The target is a methyltransferase FkbM domain-containing protein from Helicobacter.

Target sequence: MKIDTDGFDFKVLRSARETLEMHKPCIYFEWDKFHLEAQNENVLSIFSFLGELGYEWAIIYDNFGNLLCTISTSDTQNLALLMKYTKISNCNIFYYDVLLFHSISDCEEYLRYKGV

Starting antibody Fv, numbered sequentially along each chain: VH: QVQLQQSDAELVKPGASVKISCKASGYDLTDHFLHWVKQKPEQGLEWIGYILAYLGSIKYNEKFKGKATLTADKSSSTAYMQLNSLTSEDSAVYFCKMRRKGYWGQGTTLTVSS VL: DIVMTQSQKFMSTSLGNRVSVTCKASQNLYGFLAWFQQKPGQSPKTLIYSATYRRSGVPDRFTGSGSGTDFTLTINNVQSEDLAEYFCQQSYNYPLTFGGGTKLEIK

This is the structural model for those sequences.
């Protein structure tokens, strides 16, 4: 499942809860501080929601399409640091693209397919 | 409906060790975070630690370092918790739990008695 | 460590009533909060995850609310099978920690 809205994908993901539990699709969304702050949304809470549905691993891309890291959806300290980084003055990274898999083996298979 | 099956209750003497198992059916538990939890009636619930066997990632609550050892066997999709140097304070019900869908094992009662 | 406080250890109510179980965290959890039900002699059952979302199969009469440090599990139209102990748990920081529990009695 790919969800590509202007950083407000969280409402769409939350409304798709039943589909996520049943079909366990790969999830792709934009994690954007600007749109979330404008809506007064908690930028970390989506990882609690998705993690409890079984999405325990994420691949993080910067806004230039470069793979930055893989990270557990329970690694709240580093998730918070990633978001803080986008708030640094003159930072060229303003948001991330997040790709999640329901299992770590699927995540690693995807990375191998992409030559990473 | 039962996704996590734990080993049977244990009655052991102080100073012994015990190894409690937790087996998943229908999927590979080593591909997900598996948590262990201790329950005593007067203390409620305590988190012991987790194992993510696929990546070899293990974390312990500092309170249980040296007391508990977490391992897993991928071929049998079974996780284990070994408790060492048992005392009466280790008498409790022990649960395994997966974050995914909030599955809990049925619990393993450990009684440490002379 | 994040301290989880359930100030009410015991609650008593009648069938059909509404009850609220409260849970307070020593710091912001950013929605990393779950509620469990444990009936006598049974393992815990997850009711609510991510503060407000019901697990599949949990009756609509259970609702989770709150944010930041203050969270509430509300049981509407209490049924006899709701006789249980209710725990909150944070998963924001290690070590993961639980509230002390609230035992609900049905008159």
């Amino acid at each position: 499942m790919k969800i590509d809205t202007d950083g407000f994908d969280f409402k769409v993901l939350r409304s798709a809860r039943e589909t996520l539990e049943m079909h366990k699709p790969c999830i792709y969304f934009e994690w954007d501080k600007f749109h979330l702050e404008a809506q007064n949304e908690n930028v970390l809470s989506i990882f609690s929601f998705l993690g409890e549905l079984g999405y325990e691993w994420a691949i993080i891309y910067d806004n230039f399409g470069n793979l930055l890291c893989t990270i557990s959806t329970s690694d709240t300290q580093n998730l918070a640091l990633l978001m803080k980084y986008t708030k640094i003055s003159n930072c060229n990274i303003f948001y991330y693209d997040v790709l999640l898999f329901h299992s770590i083996s699927d995540c690693e298979e995807y990375l191998r397919y992409k030559g990473v | 409906q039962v996704q996590l099956q734990q080993s049977d209750a244990e009655l052991v003497k102080p100073g012994a060790s015990v190894k409690i198992s937790c087996k998943a059916s229908g999927y590979d538990l080593t591909d997900h975070f598996l948590h262990w939890v201790k329950q005593k009636p007067e203390q409620g619930l305590e988190w012991i630690g987790y194992i993510l066997a696929y990546l070899g990632s293990i974390k312990y609550n500092e309170k249980f370092k040296g007391k508990a050892t977490l391992t897993a066997d991928k071929s049998s999709s079974t996780a284990y918790m070994q408790l060492n140097s048992l005392t009466s304070e280790d008498s409790a019900v022990y649960f395994c739990k997966m974050r995914r869908k909030g599955y809990w094992g049925q619990g393993t009662t450990l009684t440490v008695s002379s | 460590d994040i301290v989880m406080t359930q100030s009410q250890k015991f609650m008593s109510t009648s069938l059909g009533n509404r009850v609220s179980v409260t849970c307070k965290a020593s710091q912001n959890l950013y929605g990393f909060l779950a509620w469990f039900q444990q009936k006598p002699g049974q393992s815990p059952k997850t009711l609510i995850y991510s503060a407000t979302y019901r697990r599949s199969g949990v009756p609509d009469r259970f609702t989770g609310s709150g944010s930041g440090t203050d969270f509430t599990l509300t049981i509407n139209n209490v049924q006899s099978e709701d006789l249980a102990e209710y725990f909150c748990q944070q998963s924001y920081n290690y070590p993961l920690t639980f509230g002390g529990g609230t035992k609900l009695e049905i008159k």

All structures and binding effects here are computed predictions, untested by experiment.

## Round 1: Heavy Asp31

Leucine in place of heavy Asp31, in CDR-H1, is expected to hurt binding. The aspartate hydrogen-bonds to the target's Ser103 and Ser105 and to the backbone of Ile104 and Ser105, whereas leucine only rests against Ile104. This helix entrance probably needs a hydrogen-bond acceptor, so the starting design remains the parent.

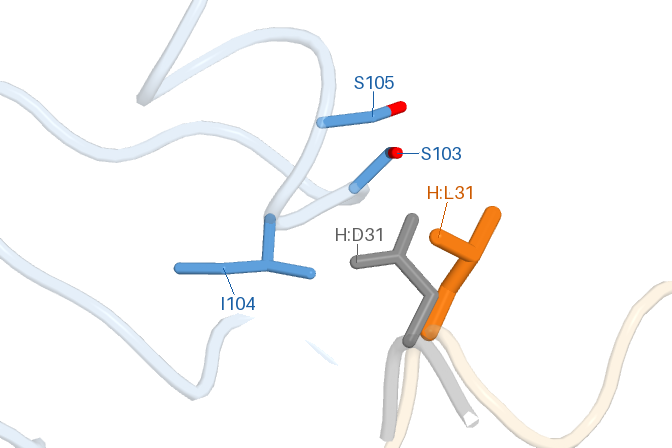
Leucine replaces heavy Asp31 near target Ser103, Ile104 and Ser105, with the old side chain gray, the new orange and the target blue. These views use one predicted model apiece and draw its polar contacts as dashes; the text follows the consensus of the predictions, so the two can differ.

## Round 2: Light Leu96

Tyrosine in place of light Leu96 is expected to help, and gives a new parent. Leucine has no lasting target contact from this CDR-L3 position. Tyrosine just grazes the target's Ser74, while heavy Asp31 gains packing against target Ser105. Such modest differences leave the benefit largely unexplained.

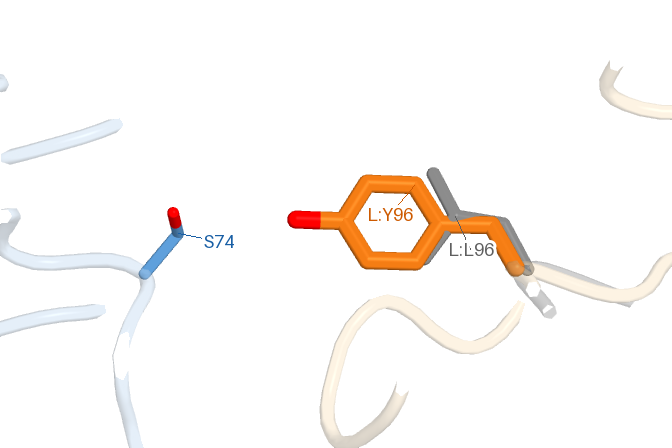
Tyrosine replaces light Leu96 near target Ser74.

## Round 3: Light Tyr53

With glutamate in place of light Tyr53, in CDR-L2, predicted binding holds level. Both side chains lie against the target's Arg14 and Phe49, and a salt bridge to Arg14 succeeds the tyrosine's hydrogen bond. The arginine seems to accept either partner. The parent keeps tyrosine.

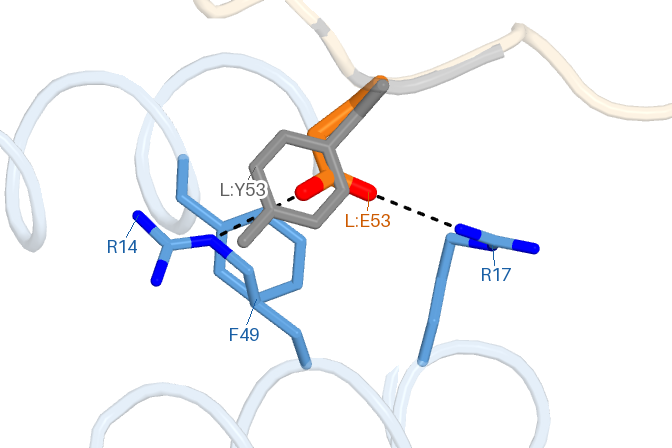
Glutamate replaces light Tyr53 near target Arg14, Arg17 and Phe49.

## Round 4: Light Ser50

Aspartate in place of light Ser50 is expected to hurt badly and is dropped. This CDR-L2 serine nestles against Ser48 and Phe49 in a target helix. With aspartate, no reliable complex is predicted, perhaps because a larger, charged group cannot fit so close to the helix.

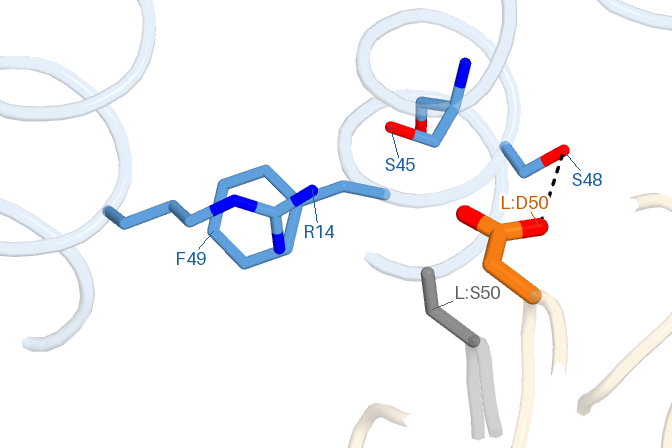
Aspartate replaces light Ser50 near target Arg14, Ser45, Ser48 and Phe49.

## Round 5: Heavy Phe33

Glutamate in place of heavy Phe33, in CDR-H1, is expected to help. The ring lies against the target's Glu56, Trp57 and Ser72. Glutamate instead hydrogen-bonds to target Ser74 and, through its own backbone, to Glu56, while heavy His32 gains packing on target Gly54 and Glu56. These gains apparently outweigh the like charge of Glu56 nearby, and the change joins light Tyr96 in the parent.

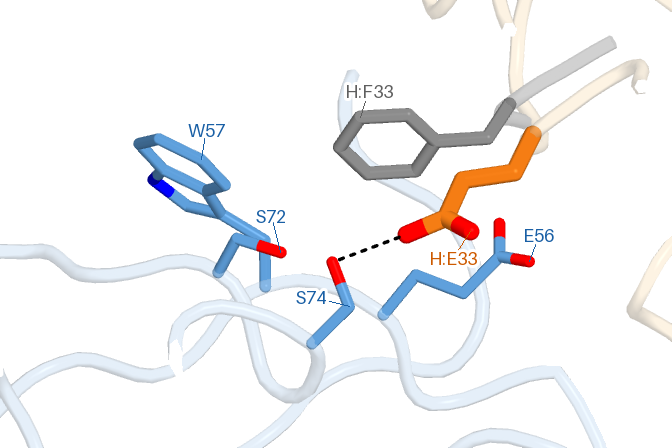
Glutamate replaces heavy Phe33 near target Glu56, Trp57, Ser72 and Ser74.

## Round 6: Light Ser50

Arginine in place of light Ser50 is expected to hurt severely. In the current parent, serine hydrogen-bonds to the target's Ser48 and the backbone of Phe49; the variant has no dependable binding pose. Since both charges fare poorly, the likelier obstacle is bulk, or burying any charge. Serine stays.

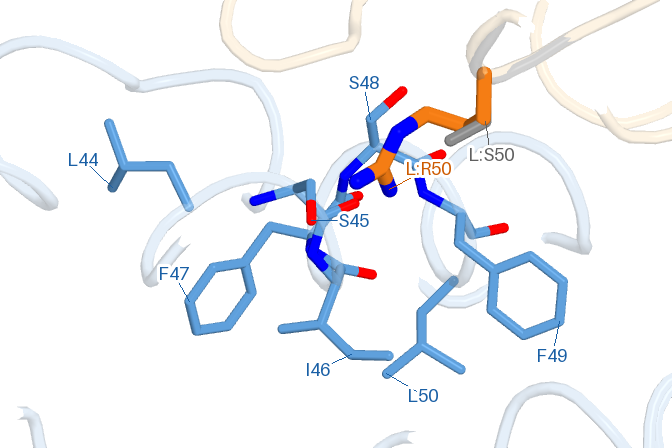
Arginine replaces light Ser50, overlaid on the parent's pose, near the target stretch from Leu44 to Leu50.

## Round 7: Light Gly31

A large loss of binding is predicted for lysine in place of light Gly31, and the change is discarded. The glycine's backbone, in CDR-L1, hydrogen-bonds to the target's Ser48, but the lysine variant cannot be placed with confidence. A long side chain may crowd the helix or disturb a loop shape that glycine permits.

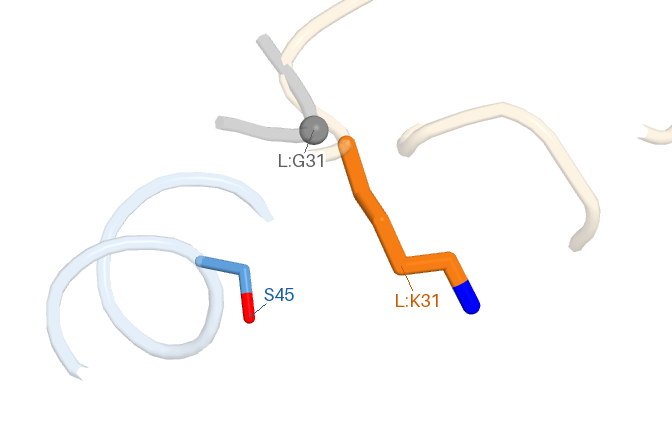
Lysine replaces light Gly31, overlaid on the parent's pose, near target Ser45.

## Round 8: Light Ser50

Aspartate in place of light Ser50, now alongside heavy Glu33, is again expected to hurt greatly. Serine's snug, hydrogen-bonded fit against the target's Ser48 and Phe49 gives way to an uncertain pose. The heavy-chain improvement offers no rescue, and the parent stands.

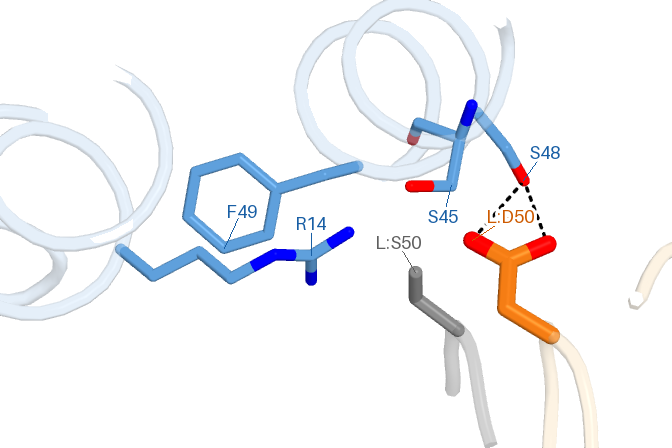
Aspartate replaces light Ser50 beside target Arg14, Ser45, Ser48 and Phe49.

## Round 9: Heavy Arg99

Asparagine in place of heavy Arg99 is expected to hurt. From CDR-H3, arginine forms a salt bridge with the target's Glu52 and hydrogen-bonds to Thr73 and the backbone of Phe47. Asparagine merely brushes Glu52, and heavy Glu33 and Tyr50 lose their bonds to target Ser74. The shorter, neutral side chain probably cannot span this site, so arginine is retained.

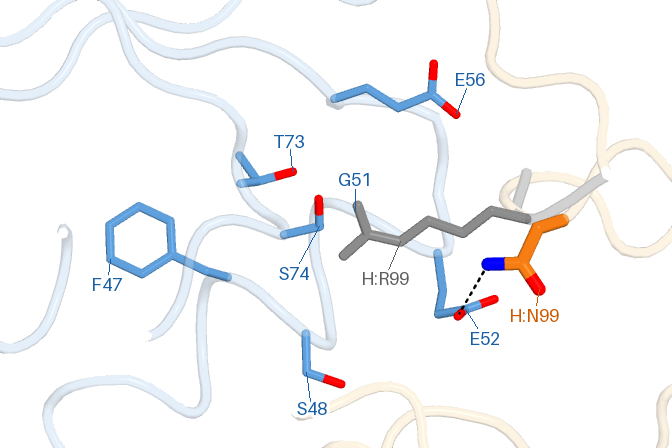
Asparagine replaces heavy Arg99 near target Phe47, Glu52, Thr73 and Ser74.

## Round 10: Light Tyr94

Histidine in place of light Tyr94, in CDR-L3, is expected to make little difference and is not adopted. Tyrosine only skims the target's Ser74 in this parent, and histidine makes no persistent contact, so there seems little to lose.

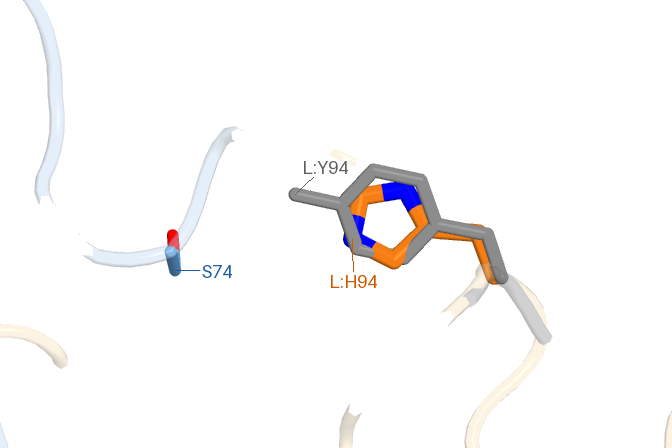
Histidine replaces light Tyr94 near target Ser74.

## Round 11: Heavy Arg99

Putting tyrosine in place of heavy Arg99 is expected to hurt. The ring settles against the target's Gly54 and His102, giving up the Glu52 salt bridge and the Thr73 hydrogen bond. Heavy Arg100 takes over the bond to the target's Phe47 backbone, but this does not compensate. Together with asparagine, the result suggests that arginine's combination of reach, charge and hydrogen-bond donors matters. The parent is unchanged.

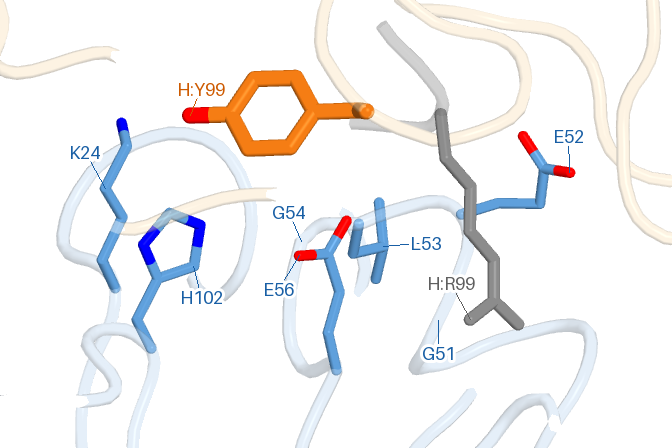
Tyrosine replaces heavy Arg99 near target Glu52, Gly54 and His102.

## Round 12: Heavy Arg100

Glycine in place of heavy Arg100, in CDR-H3, is expected to help and is carried forward. Arginine contacts the target's Gly54 and hydrogen-bonds to His102, but its charge lies close to target Lys24. Glycine removes that pairing and uses its backbone to hydrogen-bond with target Glu56 and the backbone of Gly54. Relief of repulsion and a better-seated loop may both contribute.

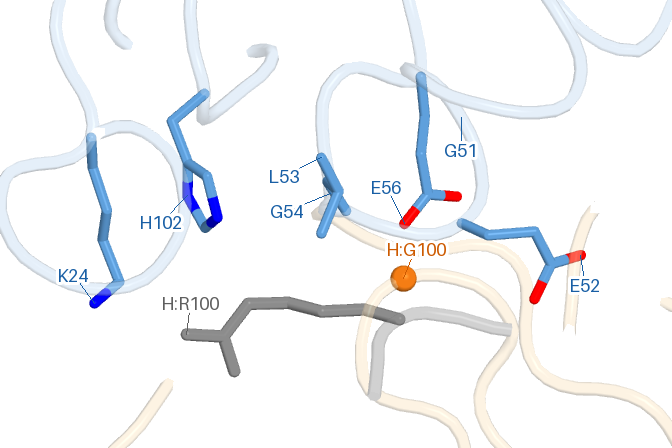
Glycine replaces heavy Arg100 near target Lys24, Gly54, Glu56 and His102.

## Round 13: Light Arg55

Lysine in place of light Arg55, in CDR-L2, is expected to hurt and is set aside. Arginine engages the target's Glu52 through packing, a salt bridge and a hydrogen bond to its backbone. Lysine holds no stable contact, and heavy Gly100 loses its bond to target Gly54. Charge alone seems insufficient without arginine's broad guanidinium group.

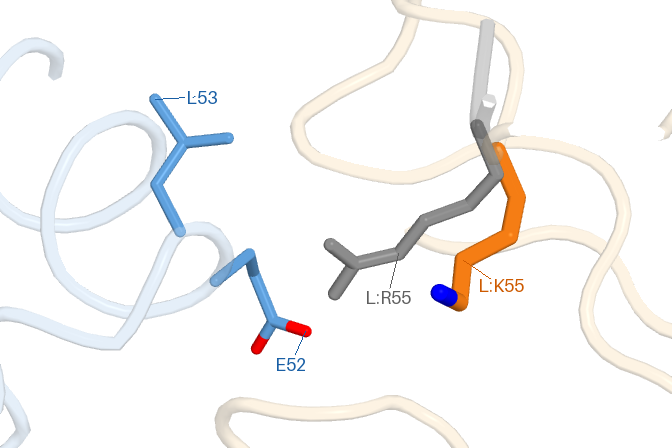
Lysine replaces light Arg55 near target Glu52 and Leu53.

## Round 14: Heavy Lys101

Predicted binding hardly moves with leucine in place of heavy Lys101, in CDR-H3. Lysine only glances off the target's Lys24, Glu52 and His102, while leucine makes a backbone-to-backbone hydrogen bond with Glu52. Heavy His32 and Glu33 gain packing, but heavy Arg99 loses its salt bridge and hydrogen bonds lapse elsewhere. Gains and losses may cancel, and lysine remains.

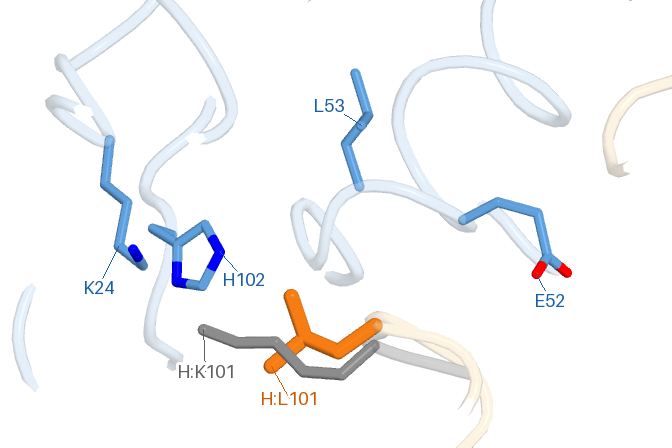
Leucine replaces heavy Lys101 near target Lys24, Glu52, Leu53 and His102.

## Round 15: Heavy Leu55

Isoleucine in place of heavy Leu55, in CDR-H2, is expected to be about neutral. Leucine touches the target's Trp57 and Ile104; isoleucine keeps only Trp57. This hydrophobic patch appears to tolerate either shape, and the parent keeps leucine.

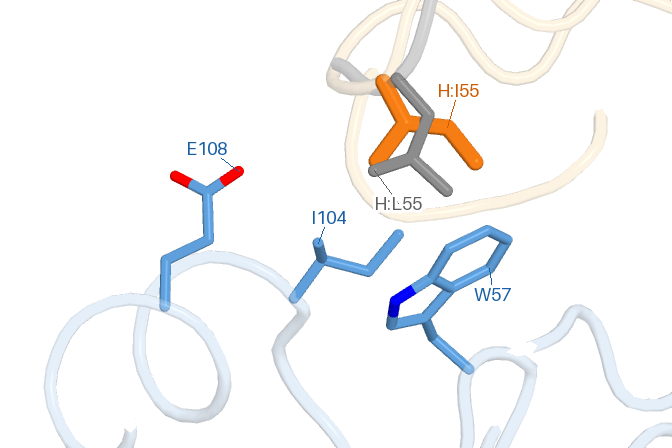
Isoleucine replaces heavy Leu55 near target Trp57, Ile104 and Glu108.

## What the target asks of a binder

The best design combines light Tyr96 with heavy Glu33 and Gly100. Its complex is confidently modelled, and its predicted binding is far better than at the start.

Final sequence: VH: QVQLQQSDAELVKPGASVKISCKASGYDLTDHELHWVKQKPEQGLEWIGYILAYLGSIKYNEKFKGKATLTADKSSSTAYMQLNSLTSEDSAVYFCKMRGKGYWGQGTTLTVSS VL: DIVMTQSQKFMSTSLGNRVSVTCKASQNLYGFLAWFQQKPGQSPKTLIYSATYRRSGVPDRFTGSGSGTDFTLTINNVQSEDLAEYFCQQSYNYPYTFGGGTKLEIK

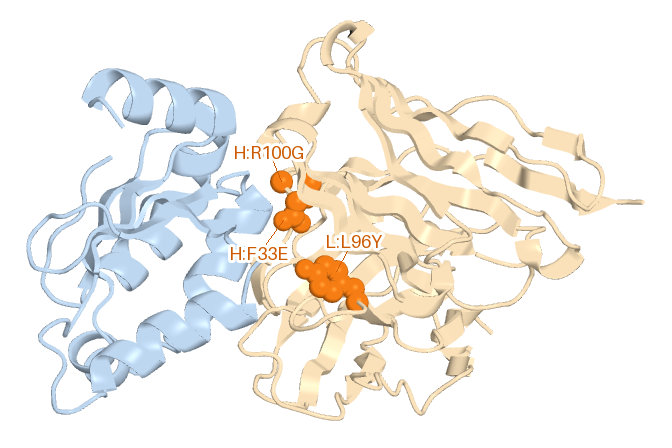
The final complex shows the target in pale blue, the binder in pale orange and the changed side chains as orange spheres.

The predictions favor arginines at heavy 99 and light 55 around the target's Glu52, and aspartate at heavy 31 against the target's Ser103 to Ser105. They prefer glutamate to phenylalanine at heavy 33, glycine to arginine at heavy 100 and, for unclear reasons, tyrosine to leucine at light 96.

Light Gly31 and Ser50 are best kept small beside the target's Ser48, where larger, charged replacements bring the heaviest predicted losses. Around them, light Tyr30, Phe32, Tyr49 and Tyr92 supply aromatic packing along the same target helix, although none is varied here. Light 53 and 94 and heavy 55 and 101 each tolerate the alternative tried. The changes to avoid are those that crowd this helix or strip away the polar side chains anchored on target Glu52 and Ser103 to Ser105.